# Tuning a minibinder against a bacterial helix-turn-helix protein

The target is a bacterial helix-turn-helix type 11 domain-containing protein.

Target sequence: MQIQREENRKLHGTKEMTKEMTKEMNSAIKMLMKENPMISASEIAKILSVSAESVRYRIKIMKRAGEIQRKGSTKKGRWEIMT

Starting minibinder: SKIEAILKALFNIKEAIYKALYKLDNALENYEKALKEAEKAKSEKEAEKAFKKFEKDVEKTLKNLAKDIEKILKKLAKALQ

Every structure and effect described here is computed, and none has been confirmed by experiment.

## The two ends of the binding helix

The first mutant is p.Phe11Leu, and it is predicted to underperform the starting design, our initial reference. Phe11, on the binder's first helix, rests against the target's Met21, Met25 and Val50. With leucine there, the binder has no reliable placement on the target. Leucine is also hydrophobic, but probably covers this nonpolar patch less well than a broad, flat ring.

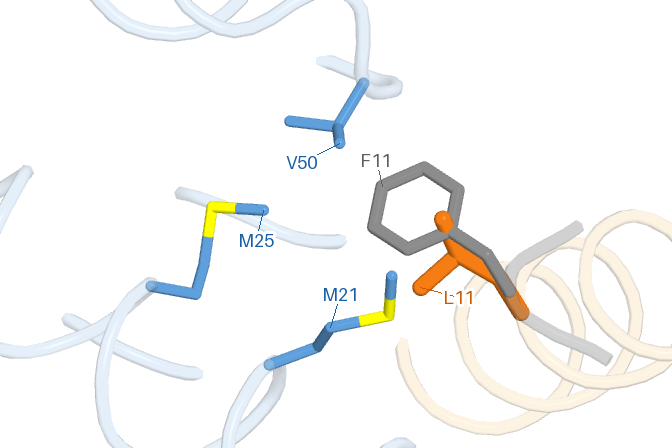
Binder substitution p.Phe11Leu beside target Met21, Met25 and Val50, with the old side chain gray, the new one orange and target residues blue. These views use one predicted model apiece and draw its polar contacts as dashes; the text follows the consensus of the predictions, so the two can differ.

Taken alone, p.Asp25Trp may well bind less tightly than the reference, according to the prediction. Farther along the same helix, the binder's Asp25 forms salt bridges with the target's Lys60 and Arg64. Tryptophan puts a bulky, neutral ring where a small acid meets positive charges, a likely reason why no convincing complex emerges.

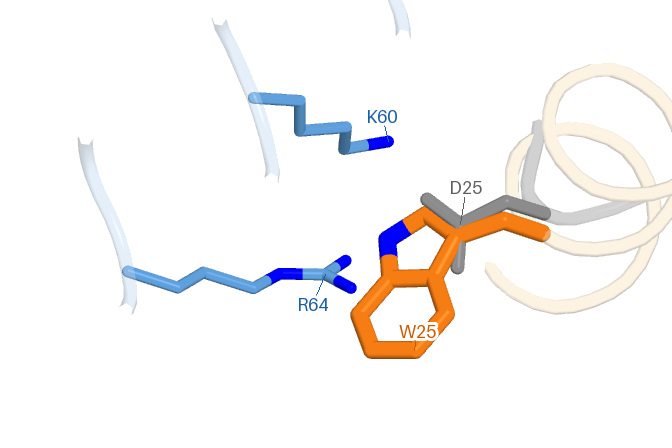
Binder p.Asp25Trp overlaid on the reference pose, with target Lys60 and Arg64.

## The serine loop and its neighbors

With p.Glu15Asp, predicted binding far surpasses that of the reference. The binder's Glu15 touches target Val50, hydrogen bonds to Ser54 and forms a salt bridge with Arg58. Aspartate, shorter by one methylene, gives up the salt bridge but keeps the other contacts. It also settles against target Ser51, hydrogen bonding to both its side chain and its backbone.

Ser51 lies in a loop leading into a helix, the kind of place where backbone NH groups and hydroxyls welcome a carboxylate. A snug fit there appears to be worth more than the lost ion pair. This mutant becomes the reference.

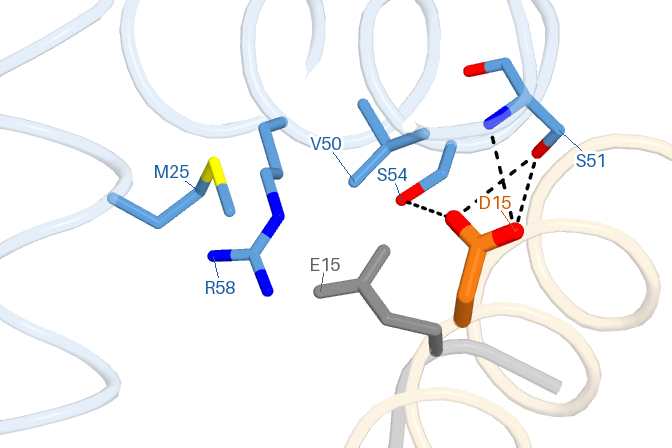
Binder p.Glu15Asp with target Val50, Ser51, Ser54 and Arg58.

The double mutant p.Asp15Phe/p.Glu29Gln is expected to show much weaker binding than the new reference. Phenylalanine cannot make Asp15's hydrogen bonds to the target serines, and glutamine lacks the charge that pairs binder Glu29 with target Lys60 and Arg64. The complex becomes uncertain, and this mutant alone cannot tell us which loss matters more.

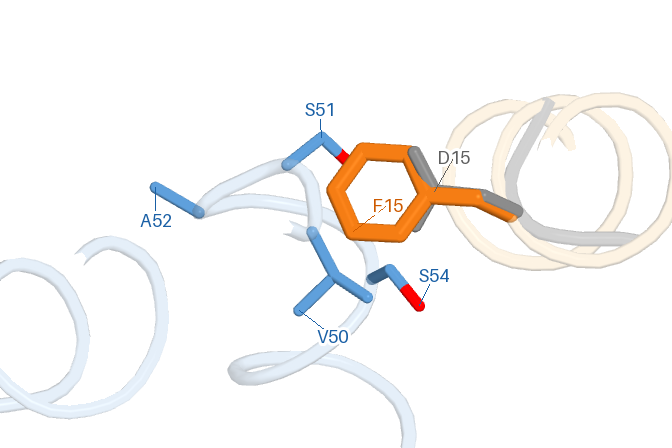
Binder p.Asp15Phe overlaid on the reference pose, with target Val50, Ser51, Ala52 and Ser54.

Benchmarked against the reference, p.Leu21Val ranks far lower for predicted binding. The binder's Leu21 leans on the ring of target Tyr57, while the valine version finds no dependable binding position. Valine is shorter, and its branching next to the backbone suits helices less well, so both reach and helix stability could suffer.

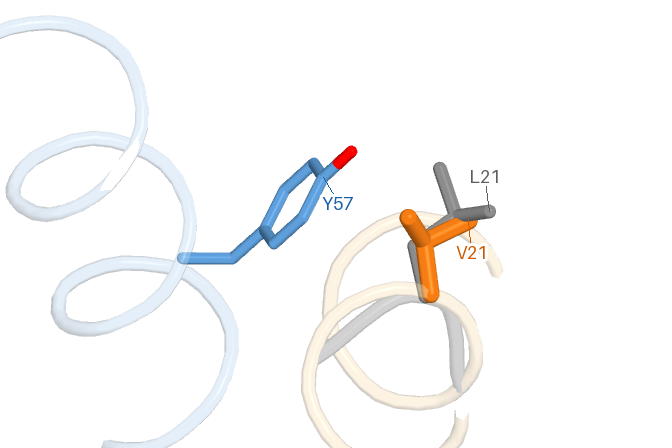
Binder p.Leu21Val overlaid on the reference pose, with target Tyr57.

In the prediction, p.Asp15Asn seems to diminish affinity sharply. Asparagine is almost the same shape as aspartate, yet the binder no longer docks convincingly. The amide is neutral and replaces an accepting oxygen with a donating nitrogen. This suggests that the target's Ser51 and Ser54 need the carboxylate itself, and that matching its size is not enough.

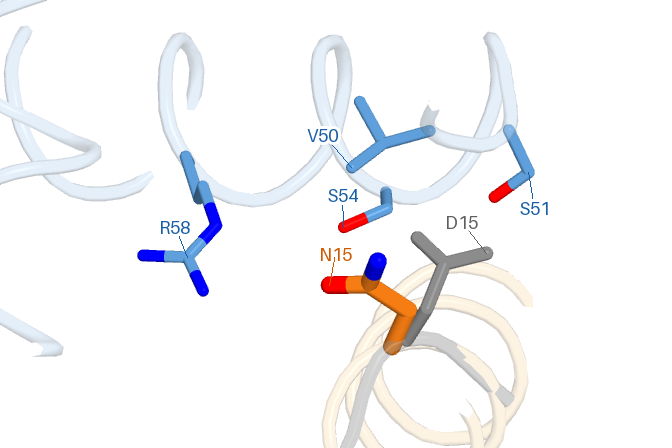
Binder p.Asp15Asn overlaid on the reference pose, with target Val50, Ser51, Ser54 and Arg58.

## Target Tyr57 and the basic patch

Next comes p.Leu21Tyr, which is modelled to underperform the reference. The new tyrosine sits against target Tyr57 just as leucine does, so the contacts do not explain the drop. One possibility is that its polar hydroxyl is poorly accommodated here.

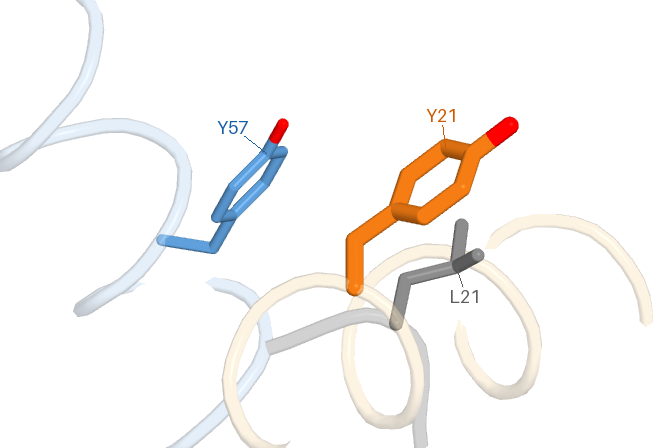
Binder p.Leu21Tyr with target Tyr57.

On its own, p.Glu29Gln is predicted to bind far less tightly than the reference. Glutamine preserves the length of the binder's Glu29 but cannot form its salt bridges to target Lys60 and Arg64, and the docking becomes unreliable. Charge therefore looks essential here. This substitution could by itself account for a large loss in the earlier double mutant.

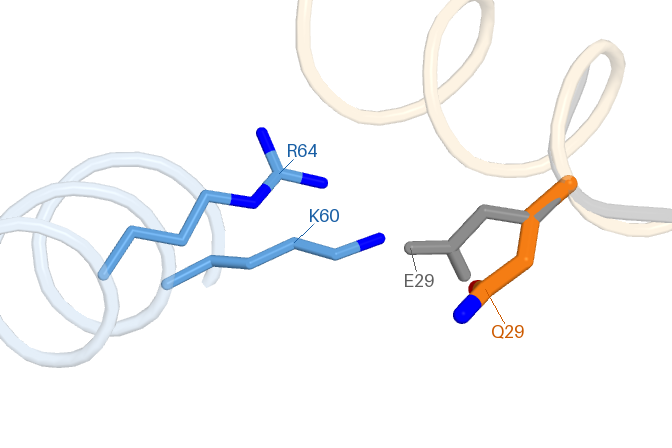
Binder p.Glu29Gln overlaid on the reference pose, with target Lys60 and Arg64.

For p.Leu21Arg/p.Glu29Gly, computed binding trails that of the reference by a wide margin. The binder adopts a different pose. Its Arg21 has no lasting contact to replace leucine's with target Tyr57, and its Gly29 only grazes target Arg9, with the Lys60 and Arg64 salt bridges gone. Adding a positive charge while removing a negative one plausibly makes a poor match for this basic surface, though the two effects cannot be separated.

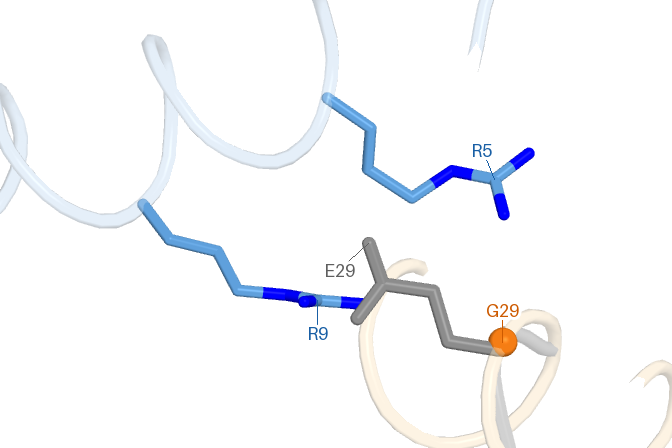
Binder p.Glu29Gly with target Arg5 and Arg9, the old binder overlaid on the mutant's pose.

## Positions 14, 15 and 21 of the binder

The p.Asp15Gly/p.Leu21Phe mutant will presumably bind much more weakly than the reference, going by the prediction, and it has no well-defined pose. Glycine leaves no side chain to engage the target serines and tends to loosen a helix. Phenylalanine changes the shape presented to target Tyr57. Given the asparagine result, losing Asp15 is the stronger suspect, although neither change is isolated here.

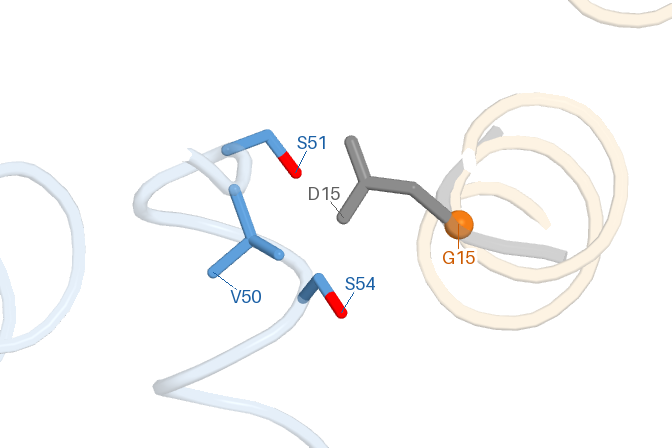
Binder p.Asp15Gly overlaid on the reference pose, with target Val50, Ser51 and Ser54.

Set against the reference, p.Lys14Met/p.Asp15Tyr ranks far lower in computed binding. The binder's Lys14 hydrogen bonds to target Thr18 and Thr22 in the starting design, but in the reference it lies near the like-charged Arg58. Methionine should remove that repulsion, while tyrosine removes the carboxylate that holds the target serines. Any benefit at position 14 is hidden in a mutant that yields no trustworthy complex.

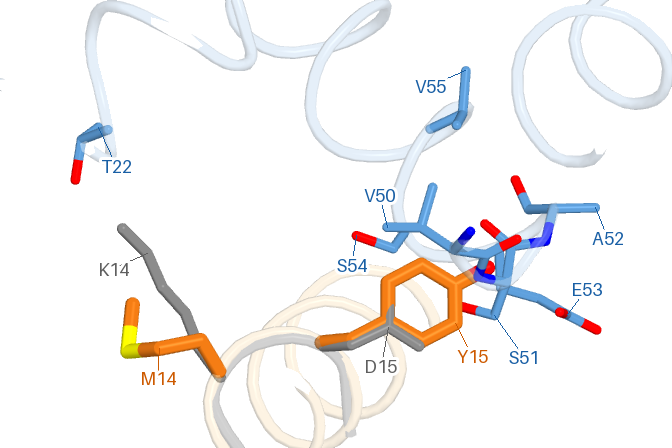
Binder p.Lys14Met/p.Asp15Tyr overlaid on the reference pose, with target Thr22 and Val50 through Val55.

The substitution p.Leu21Gln appears to cut predicted affinity severely. Glutamine is long enough to reach target Tyr57, but offers a polar amide where leucine offers hydrocarbon, and the binder's position becomes uncertain. Together with the valine result, this suggests that position 21 needs both sufficient reach and a nonpolar surface.

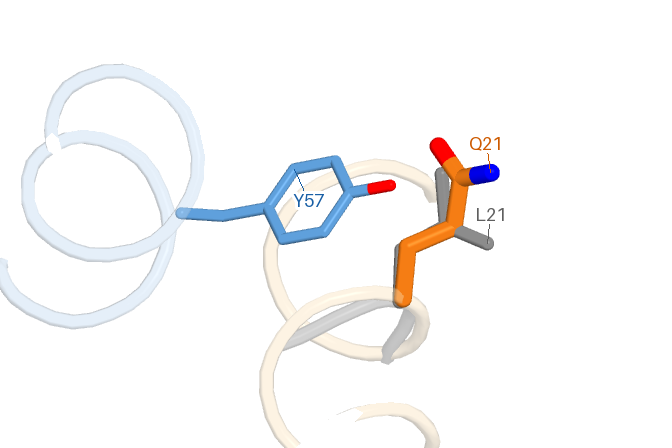
Binder p.Leu21Gln overlaid on the reference pose, with target Tyr57.

## The target helix around Glu53 and Tyr57

With p.Tyr18Phe/p.Lys23Tyr, the binder is predicted to outperform the reference. Binder Phe18 lies against target Ser54, Tyr57 and Arg58 as Tyr18 does, so the hydroxyl seems dispensable. At binder position 23, lysine hardly reaches target Glu53, whereas tyrosine both rests against it and hydrogen bonds to it.

That added contact is an appealing explanation, but shedding a hydroxyl at position 18 could also make that ring easier to bury. The gain belongs to the pair, and both substitutions join Asp15 in the new reference.

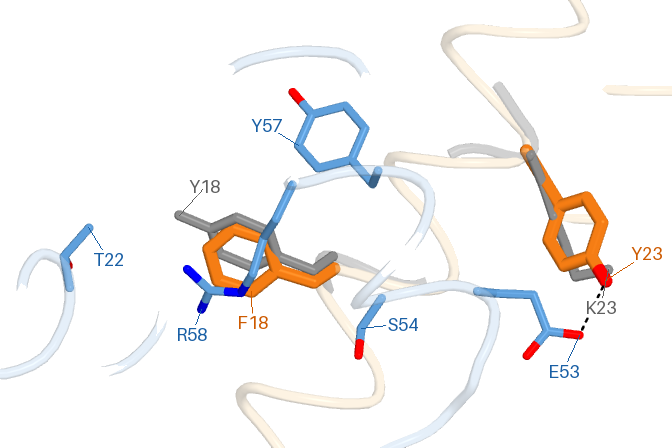
Binder p.Tyr18Phe/p.Lys23Tyr with target Glu53, Ser54, Tyr57 and Arg58.

Taken alone, p.Leu21Phe is predicted to bind about as tightly as this reference. Phenylalanine keeps leucine's contact with target Tyr57, so there is evidently room for a ring. That points to the hydroxyl as tyrosine's problem at this position, and to glycine as the problem in p.Asp15Gly/p.Leu21Phe, although both were tested on the previous reference. With no clear gain, Leu21 stays.

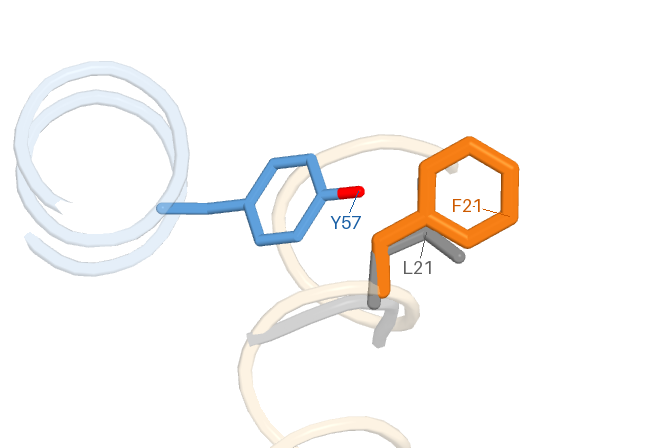
Binder p.Leu21Phe with target Tyr57.

Modelled binding by p.Lys19Asn falls far behind that of the reference. The binder's Lys19 lies along target Glu53, and with asparagine no credible docking remains. The lysine makes no salt bridge in the model, but its long chain and positive charge may still suit this acidic neighbor. Asparagine has neither, and is also a poorer helix former.

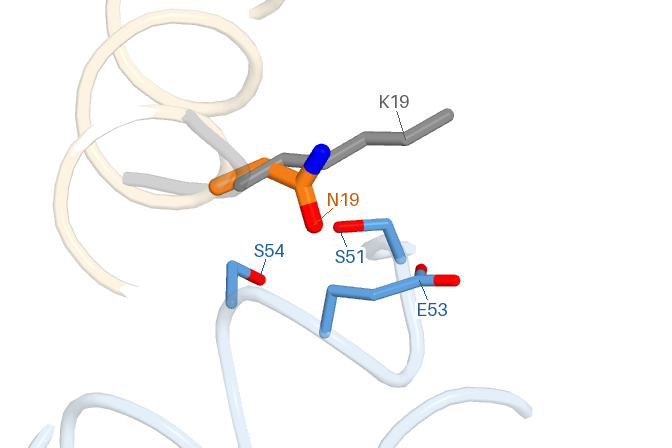
Binder p.Lys19Asn overlaid on the reference pose, with target Ser51, Glu53 and Ser54.

## The rim of the interface

The p.Leu7Met mutant is expected to show binding on par with the reference. Binder Leu7 has no persistent contact with the target, and methionine merely brushes target Met17. Exchanging similar hydrophobic side chains at the edge seems to matter little, and Leu7 is retained.

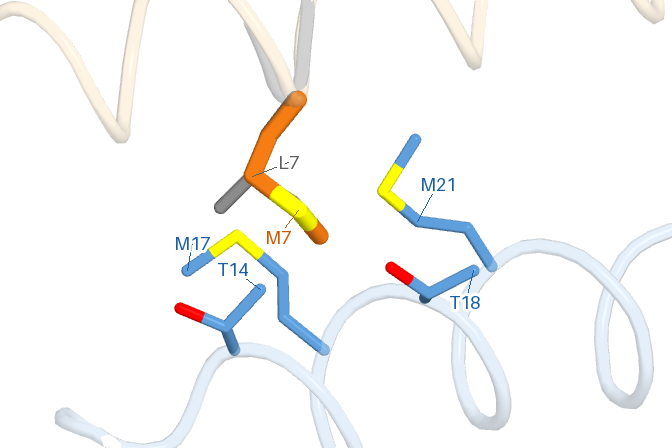
Binder p.Leu7Met with target Thr14, Met17, Thr18 and Met21, the old binder overlaid on the mutant's pose.

## Along the binding helix

Compared with the reference, p.Lys14Ser/p.Tyr22Met ranks far lower for predicted binding, with no settled pose. The binder's Tyr22 spreads across target Glu53, Arg56 and Tyr57, a surface that flexible methionine may cover poorly. Serine removes the positive charge near target Arg58 but favors a helix less than lysine does. Either change, or both, could be responsible.

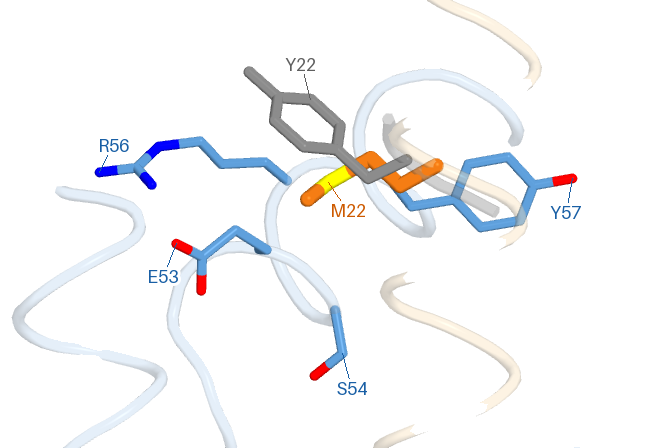
Binder p.Tyr22Met overlaid on the reference pose, with target Glu53, Ser54, Arg56 and Tyr57.

The pair p.Asp25Glu/p.Glu29Tyr seems to lower computed affinity greatly. In the reference, binder Asp25 touches target Tyr57 and Lys60, and both binder acids form salt bridges with Lys60 and Arg64. The mutant lengthens one acid, neutralizes the other and cannot be placed with confidence. Losing the charge at position 29 is a sufficient explanation, judging by glutamine, so the effect of Glu25 remains unknown.

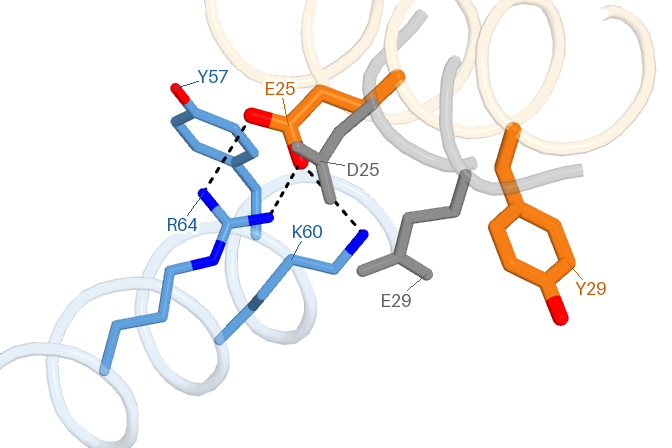
Binder p.Asp25Glu/p.Glu29Tyr with target Tyr57, Lys60 and Arg64.

Tested by itself, p.Asp15Tyr is predicted to underperform the reference by a large margin. A bulky phenol replaces the compact carboxylate that binds target Ser51 and Ser54, and the complex is again poorly defined. Tyrosine can hydrogen bond, but its hydroxyl is neutral and probably too far from the backbone to stand in for aspartate.

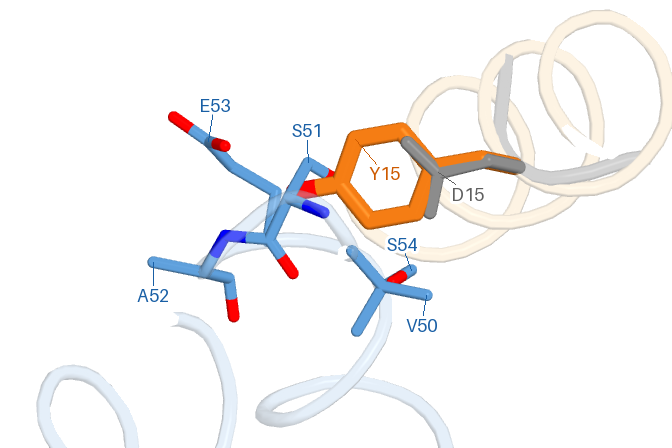
Binder p.Asp15Tyr overlaid on the reference pose, with target Val50 through Ser54.

## What this target wants

The best design overall is p.Glu15Asp/p.Tyr18Phe/p.Lys23Tyr. It has a confidently modelled interface and is predicted to bind far better than the starting design.

Final sequence: SKIEAILKALFNIKDAIFKALYYLDNALENYEKALKEAEKAKSEKEAEKAFKKFEKDVEKTLKNLAKDIEKILKKLAKALQ

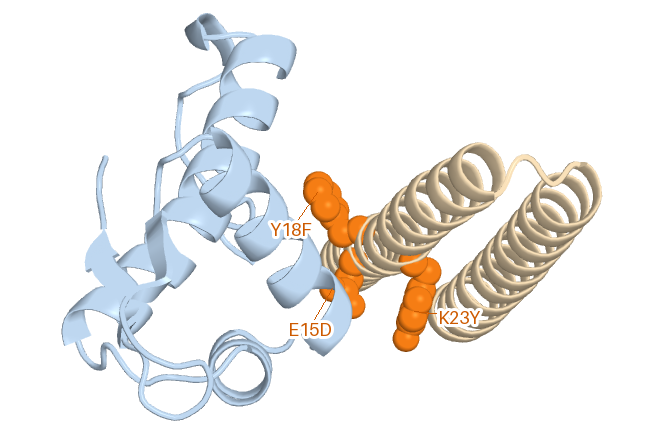
The final complex, with the target pale blue, the binder pale orange and side chains that differ from the start as orange spheres.

The predictions favor a single binding helix with carefully placed acids on either side of a nonpolar and aromatic center. Binder position 15 wants aspartate, short and charged, against the target's Ser51 and Ser54. Binder Asp25 and Glu29 answer the target's Lys60 and Arg64, with Asn26 adding a hydrogen bond to Lys60.

Around target Tyr57, the favored binder has Phe18, Tyr22 and either leucine or phenylalanine at position 21. Binder Lys19 and Tyr23 meet target Glu53, while binder Phe11 covers target Met25 and Val50. The evidence for positions 18, 22 and 23 comes only from contacts and paired substitutions, and position 7 accepts either leucine or methionine.

The predictions argue against neutralizing the binder's interface acids, even with look-alike amides, and against putting rings in their place. They also disfavor valine or polar side chains at position 21, leucine at position 11 and asparagine at position 19.